The starting design is a 68-residue minibinder of three helices, set against dephospho-CoA kinase from Ignicoccus. Helices 1 and 3 make most of the contacts, while the start of helix 2 meets a target loop.

Target sequence: MVKLIIVTTGLPGSGKGTFAKVAEQLKIPVIVMGDIVRSEVVRRGLDLTPENIRRVALQLREEEGSIAVAKRVAEKIRGLESCAVVIDGVRSLDEVEVFRKLGKVVIISIEAPFEVRLGRVLKRGRVDDVSEEELRKRDELEISLGIDKVMRNAEIVIENVSTLQDFVDKSKRLLSELLRTYCY

Starting binder: GDEAEGLEAYQEKEEAYEEVLARKDLSNAEKIAEGRAIYRRAAADPRYAPYFDQPLRFLERLEAELRR

Here is the predicted structure of the unmutated complex.
Amino acid sequence: MVKLIIVTTGLPGSGKGTFAKVAEQLKIPVIVMGDIVRSEVVRRGLDLTPENIRRVALQLREEEGSIAVAKRVAEKIRGLESCAVVIDGVRSLDEVEVFRKLGKVVIISIEAPFEVRLGRVLKRGRVDDVSEEELRKRDELEISLGIDKVMRNAEIVIENVSTLQDFVDKSKRLLSELLRTYCY
Amino acid sequence: GDEAEGLEAYQEKEEAYEEVLARKDLSNAEKIAEGRAIYRRAAADPRYAPYFDQPLRFLERLEAELRR
Repeated sequence: MVKLIIVTTGLPGSGKGTFAKVAEQLKIPVIVMGDIVRSEVVRRGLDLTPENIRRVALQLREEEGSIAVAKRVAEKIRGLESCAVVIDGVRSLDEVEVFRKLGKVVIISIEAPFEVRLGRVLKRGRVDDVSEEELRKRDELEISLGIDKVMRNAEIVIENVSTLQDFVDKSKRLLSELLRTYCY
Repeated sequence: GDEAEGLEAYQEKEEAYEEVLARKDLSNAEKIAEGRAIYRRAAADPRYAPYFDQPLRFLERLEAELRR
């Protein structure tokens, strides 16, 4: 039965995916909000493309309200036998409030300055036209969806500005402390 | 260390699968099968196998949904 629900948030390139993998190494299950949408695309008989993923995400919200994906995640949480769970990809406080009805929610913001995030995006070995302008547009899109409000309501902030190993170590220490506080 | 290498390997395979998803010449079944092949090959290294458990389980569920 889940007691602790860890909601992660952060702008593109901040390291949310790495944090989620560290949680998995500690045997904390991770639920990815986007996976709910991908399953729905396939269930509807639609081609699994980025365009249809975006379209179905919007359709779910129009048909079932702003918490459509969060309600499906809540059902998955009720079926878990773990004490803790990480929810990756939460973009609104409305979704957070769904989870608060199920257990203790801790919002963790994973942050890095724009210039650090840009350096990471450029270093991925892509020769394509990723640019400062495209990352700014991605940031603006995420903010328009509500991520800035979730970040402002975070109880804990982790800076991801150094080495990958430093961030892994910080993440392990934080997750271990949360488990000790809420699961022991 | 091994943790950083494993995480980098996972990120590389995630990017490879995103490229598969973008292909217009593949069916959903082919996209899922290619993703499973990418992750299974990476998981053959026991040092990194646990990093691929979650995406493999997701693709198995997605394949089951496709068959309904």

On helix 1, Leu7 and Tyr10 lie against target Lys21, and Glu3 and Glu15 form salt bridges with target Lys172 and Arg124. Helix 3 lays Phe58, Leu62, Glu65 and Leu66 along the target helix that carries Asp35 through Arg43. Every structure here, and every gain, loss or tie, is computed rather than measured.

The first step is E19N, at a helix 1 glutamate with no steady target contact. The model predicts an interface of about the same strength, so the starting design remains the current lead. Asn19 only grazes target Arg126 and Val127, apparently too lightly to matter.

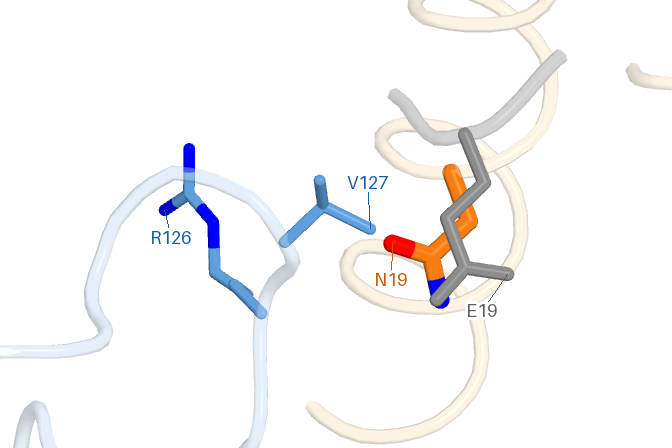
E19N beside target Arg126 and Val127, with the old side chain gray, the new one orange and target residues blue. Only one of the repeated predictions is pictured each time, with dashes for its possible hydrogen bonds; the discussion ignores those that don't recur across predictions.

Next, L21Y replaces a helix 1 leucine that rests on target Leu48. The predicted binding outlook is negative, and leucine stays. The variant cannot be placed confidently on the target, so crowding by the larger ring is only a guess.

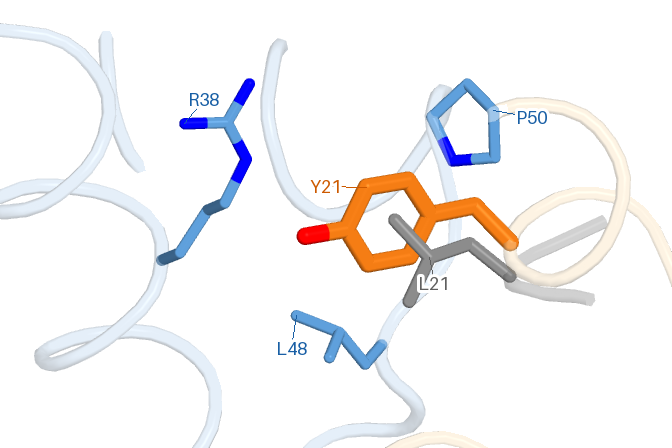
L21Y with target Arg38, Leu48 and Pro50.

E15D and A22Y come together on helix 1, where Glu15 pairs with target Arg124 and Ala22 has no steady partner. This sequence is predicted to bind more tightly and becomes the current lead. Asp15 keeps the salt bridge, and Tyr22 reaches target Pro50. Binder Gln11 trades its hydrogen bond to target Thr18 for contact with Arg124, and binder Glu65 gains a salt bridge to target Arg43. Aromatic rings sit well against proline, but neither substitution can be credited alone.

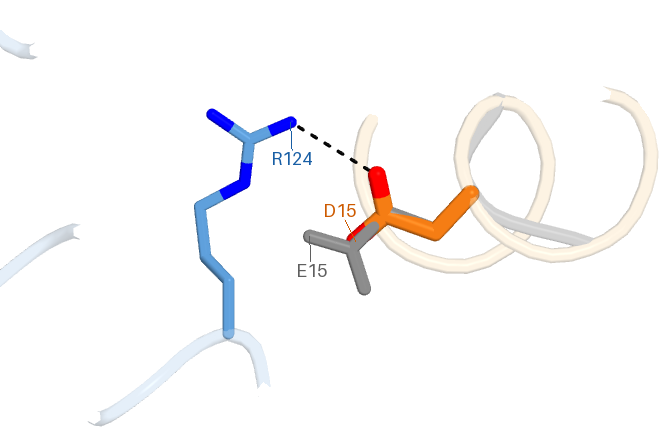
E15D with target Arg124.

Y22S and N28S remove that ring and shorten the helix 2 asparagine that hydrogen-bonds to the backbone of target Leu46 and Leu48. The binder is now expected to bind less readily, and both are dropped. No reliable pose emerges. Serine may be too short at either site.

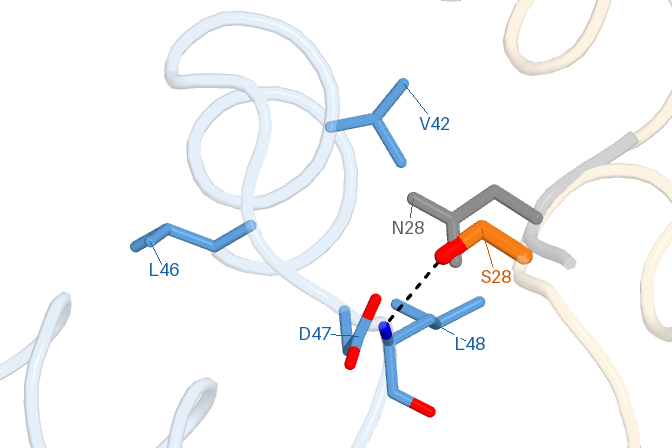
N28S with target Val42, Leu46, Asp47 and Leu48.

On helix 3, L62M and L66N replace two leucines that cover target Val42, with Leu62 also touching target Ser39. The model predicts a much weaker interface, so the leucines stay. There is no trustworthy pose to inspect, but a flexible methionine and a polar asparagine plausibly make a poorer cover for the hydrophobic valine.

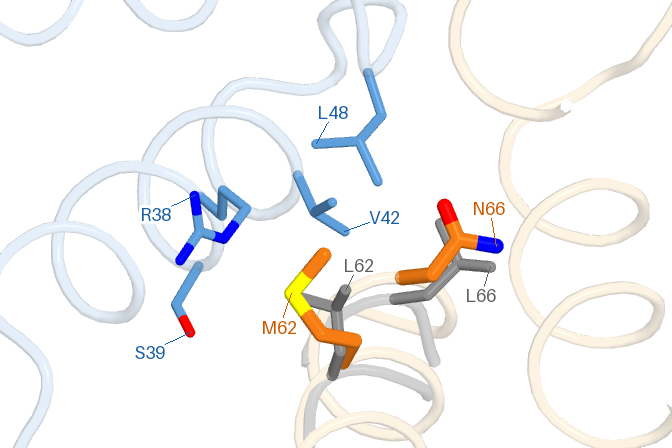
L62M and L66N with target Arg38, Ser39, Val42 and Leu48.

E8A trims a helix 1 glutamate that just brushes target Leu164. The computed outlook is neutral, and the current lead stands. Ala8 has no steady contact, suggesting that the glutamate contributes little.

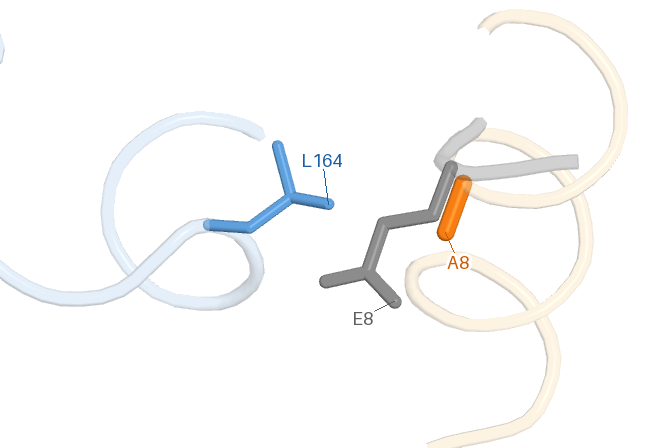
E8A with target Leu164.

A37E adds a charge on helix 2, where alanine makes no lasting target contact. The sequence is predicted to bind about as tightly and is not adopted. Glu37 finds no partner either, which probably explains the tie.

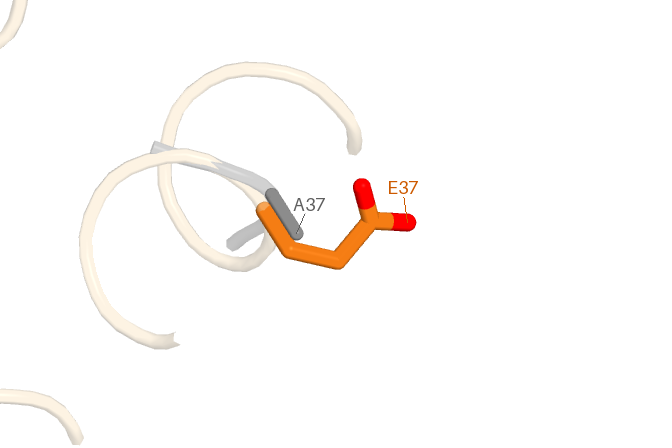
A37E, with no target residue near enough to draw.

E19N now returns, on a binder carrying Asp15 and Tyr22, where Glu19 still lacks a steady contact. The binder is expected to bind far more readily and becomes the current lead. Asn19 settles against target Val127 and hydrogen-bonds to its backbone, while binder Leu21 gains contact with target Pro50 and binder Tyr22 with target Asp128. The two earlier substitutions probably position helix 1 so that the amide can reach the loop. A substitution that is neutral in one sequence can matter greatly in another.

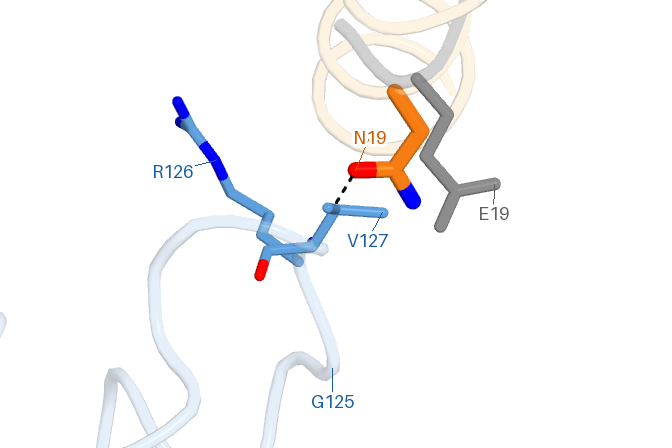
E19N with target Gly125, Arg126 and Val127.

A4I enlarges an alanine near the start of helix 1 that touches target Leu164. The model predicts a stronger interface, and Ile4 joins the current lead. It contacts both Leu164 and Gln165 on the target, although binder Glu3 loses touch with target Val168. The branched side chain likely buries more hydrophobic surface than a methyl group can.

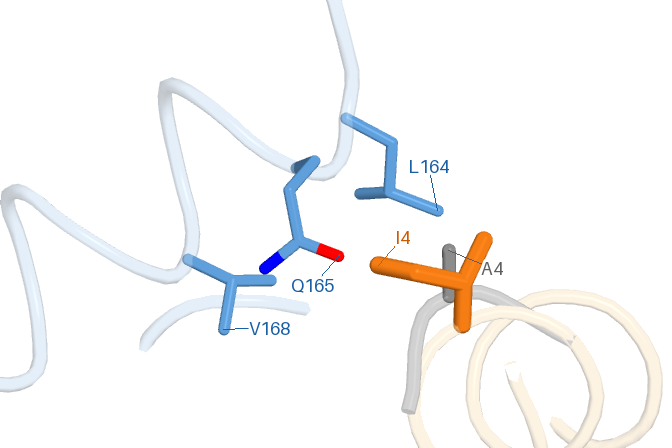
A4I with target Leu164, Gln165 and Val168.

E18Q and E65R remove two acids. Glu18 on helix 1 forms salt bridges with target Arg38 and Arg126, and Glu65 lies against target Val42 and Arg43. The predicted outlook is negative, and both glutamates stay. Gln18 still touches Arg126 but loses the bridges, while Arg65 adds contact with target Ser39 and puts a positive charge close to Arg43. Lost attraction, new repulsion or both could be responsible.

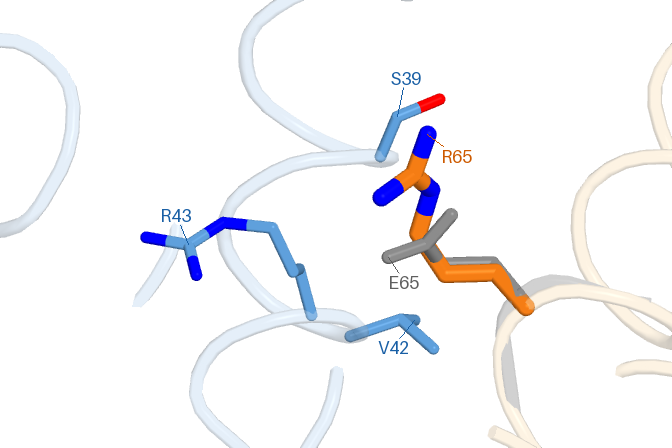
E65R with target Ser39, Val42 and Arg43.

N19Y puts a ring in place of the asparagine bonded to the backbone of target Val127. This sequence is predicted to bind more loosely and is set aside. Tyr19 merely skims target Arg126, and packing is lost between binder Asp15 and target Arg124 and between binder Tyr22 and target Asp128. The site seems to suit a compact amide better than either a ring or the original acid.

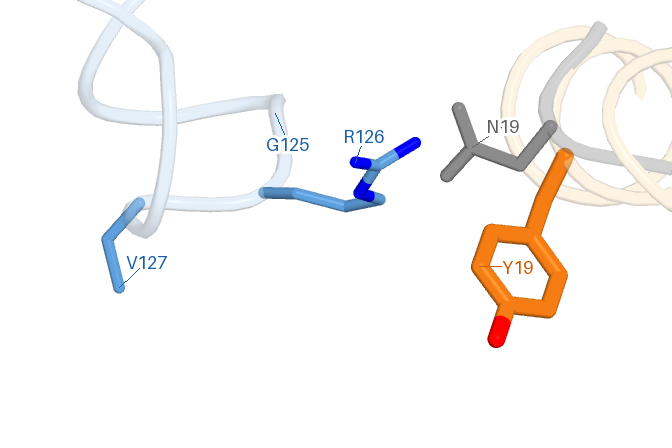
N19Y with target Gly125, Arg126 and Val127.

L7A and K31F alter separate patches. Leu7 rests on target Thr18 and Lys21, while Lys31 on helix 2 lies against target Leu48 and hydrogen-bonds to its backbone. The binder is expected to bind far less readily, so neither is kept. Its placement is too uncertain to read contacts from. Alanine offers less packing surface and a phenyl ring cannot replace lysine's hydrogen bond, so either could contribute.

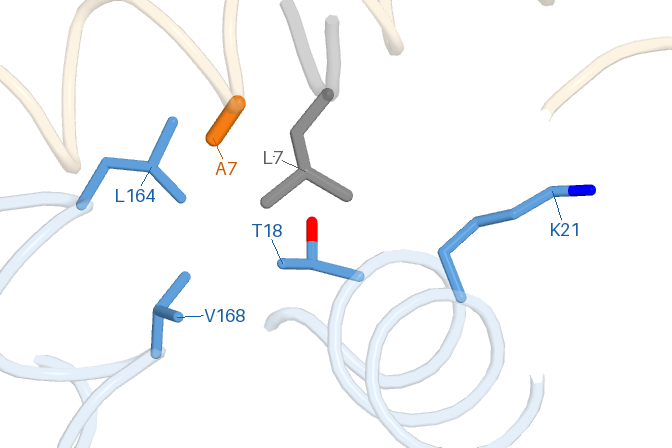
L7A, laid onto the earlier design's pose, with target Thr18, Lys21, Leu164 and Val168.

F58Q and E65D both fall on helix 3, where Phe58 meets target Asp35 and Arg38, and Glu65 meets target Val42 and Arg43. The model predicts about the same interface strength, and the current lead is unchanged. Gln58 keeps only Asp35, while Asp65 adds a hydrogen bond to target Ser39 and a salt bridge to Arg43. Binder Leu62 shifts from Val42 to Arg38. The polar gains may offset the lost packing.

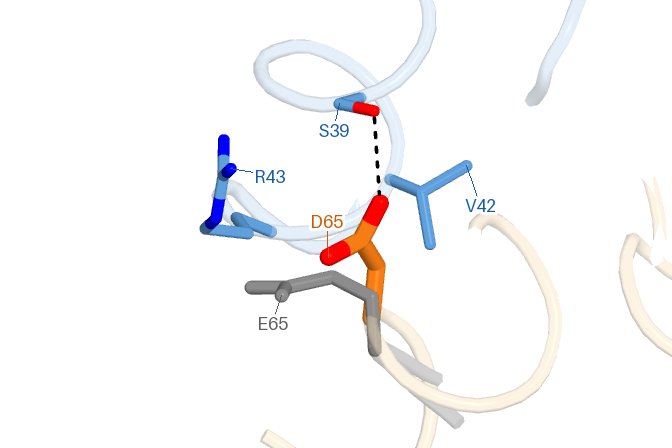
E65D with target Ser39, Val42 and Arg43.

K31Y and E65L replace the lysine bonded to target Leu48 and the glutamate beside target Val42 and Arg43. The computed outlook is strongly negative, and the pair is discarded. Tyr31 touches Leu48 without the hydrogen bond, and Leu65 touches only target Ser39. Although helix 1 gains contacts with target Thr18 and Ile53, its Glu18 loses target Arg126 and its Asn19 loses the bond to target Val127. Such distant changes suggest that the whole binder shifts, though which substitution moves it is unclear.

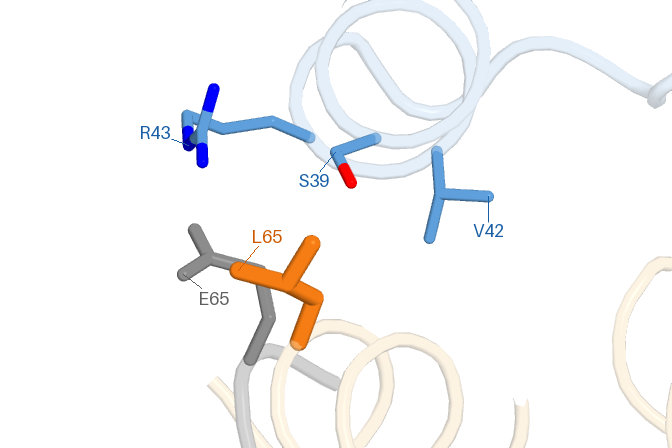
E65L with target Ser39, Val42 and Arg43.

E8R reverses the charge of Glu8, which in the current lead rests against target Leu164. The sequence is predicted to bind with much the same tightness, so glutamate stays. Arg8 makes the same contact. Together with the alanine result, this suggests that neither charge nor length matters much here.

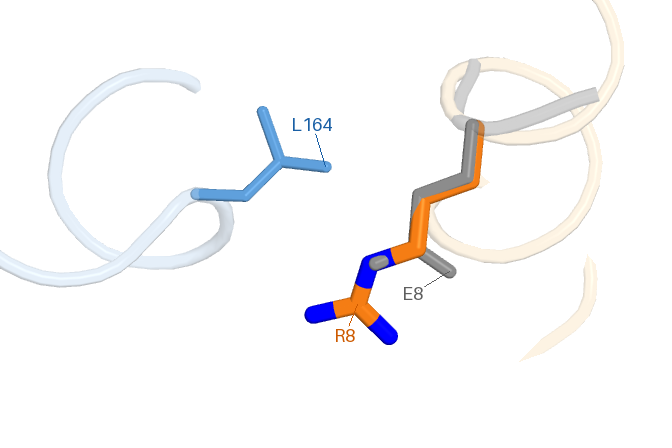
E8R with target Leu164.

L62Y changes the leucine lying over target Ser39 and Val42. The binder is now expected to bind far less readily, and leucine is retained. Tyr62 leaves those residues and hydrogen-bonds to target Asp35 and Arg38. Meanwhile binder Gln54 loses its own bond to Asp35, binder Glu18 its bridge to target Arg126, and binder Leu21 its contact with target Pro50. The new hydrogen bonds apparently do not repay the lost hydrophobic fit and the disturbance elsewhere.

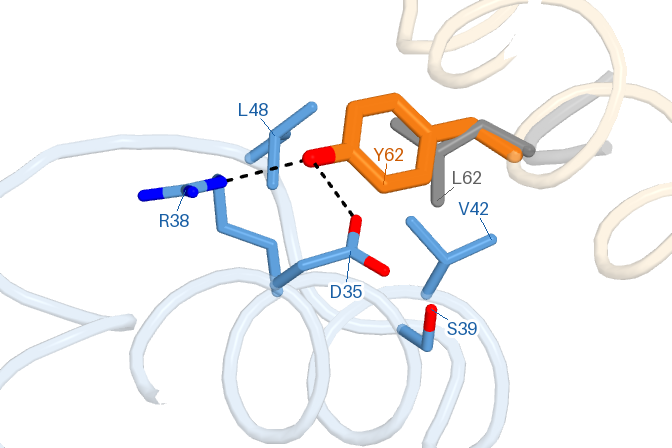
L62Y with target Asp35, Arg38, Ser39, Val42 and Leu48.

N28P replaces the asparagine that sits against target Asp47 and Leu48 and bonds to that loop's backbone. The model predicts a weaker interface, so Asn28 stays. Pro28 hardly reaches the loop, though binder Lys31 gains a salt bridge to Asp47. Proline cannot donate a hydrogen bond, and the loss of the backbone bonds is the likely cost.

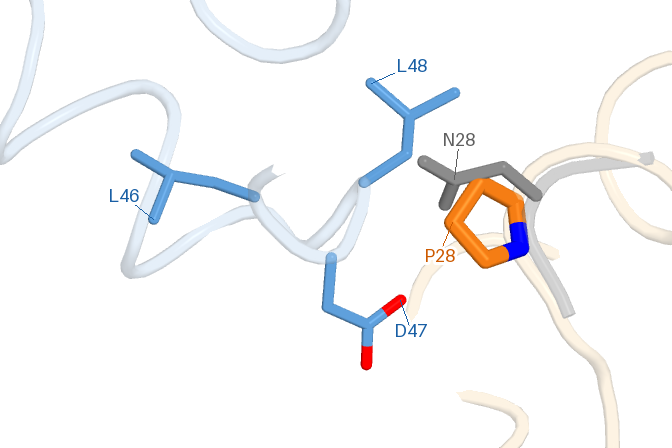
N28P with target Leu46, Asp47 and Leu48.

Y22D exchanges a tyrosine that contacts target Pro50, Val127 and Asp128 and hydrogen-bonds to the last of these. The predicted outlook is negative, and tyrosine is kept. Asp22 loses those contacts and brings a negative charge near Asp128. Binder Glu18 also loses its bridge to target Arg126, and binder Leu21 leaves Pro50. Lost packing and repulsion probably both contribute.

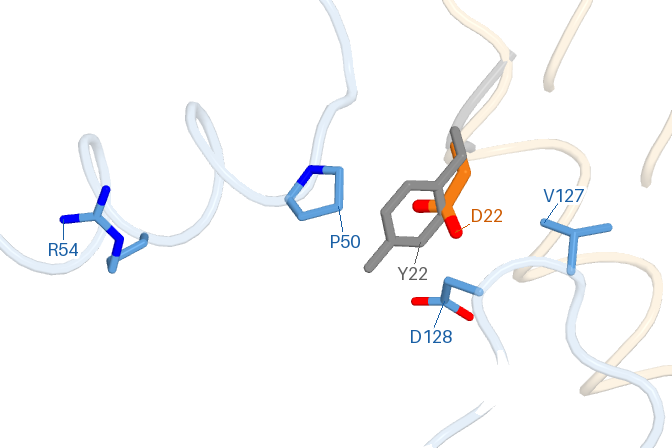
Y22D with target Pro50, Arg54, Val127 and Asp128.

The best design overall carries A4I, E15D, E19N and A22Y. It is predicted to bind far better than the starting design, with a confidently modelled interface.

Final binder: GDEIEGLEAYQEKEDAYENVLYRKDLSNAEKIAEGRAIYRRAAADPRYAPYFDQPLRFLERLEAELRR

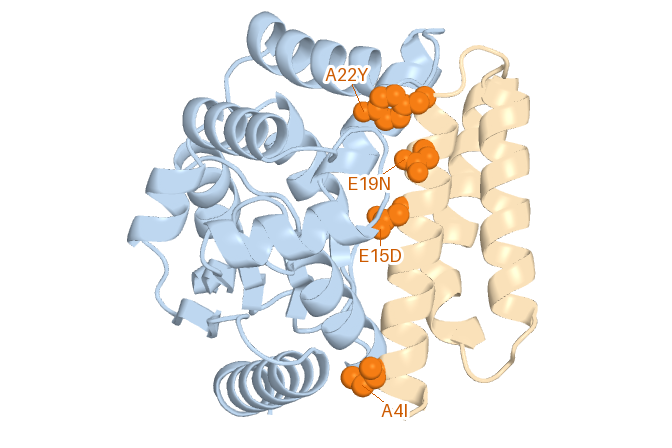
The final complex, with the target pale blue, the binder pale orange and the side chains that differ from the start as orange spheres.

The predictions favor a binder that holds two target loops through their backbones, with Asn19 bonding to target Val127, and Asn28 and Lys31 to the stretch from target Leu46 to Leu48. They favor acids at binder positions 15 and 18, facing target Arg124, Arg126 and Arg38, and probably at 65, beside target Arg43. Tyrosine suits position 22, spanning target Pro50 and Asp128, and Asn19 helps only once Asp15 and Tyr22 are in place. Aliphatic side chains suit the hydrophobic patches: isoleucine at 4 against target Leu164, leucine at 21 against target Leu48, and leucine at 62 over target Val42. Binder Leu7, Lys31 and Leu66 also look worth keeping, though the evidence comes only from paired substitutions.

Binder positions 8 and 37 appear tolerant. The predictions argue against tyrosine at 19, 21 or 62, aspartate at 22 and proline at 28, and, less certainly, against aromatic rings at 31 or giving up the acids that face the target's arginines.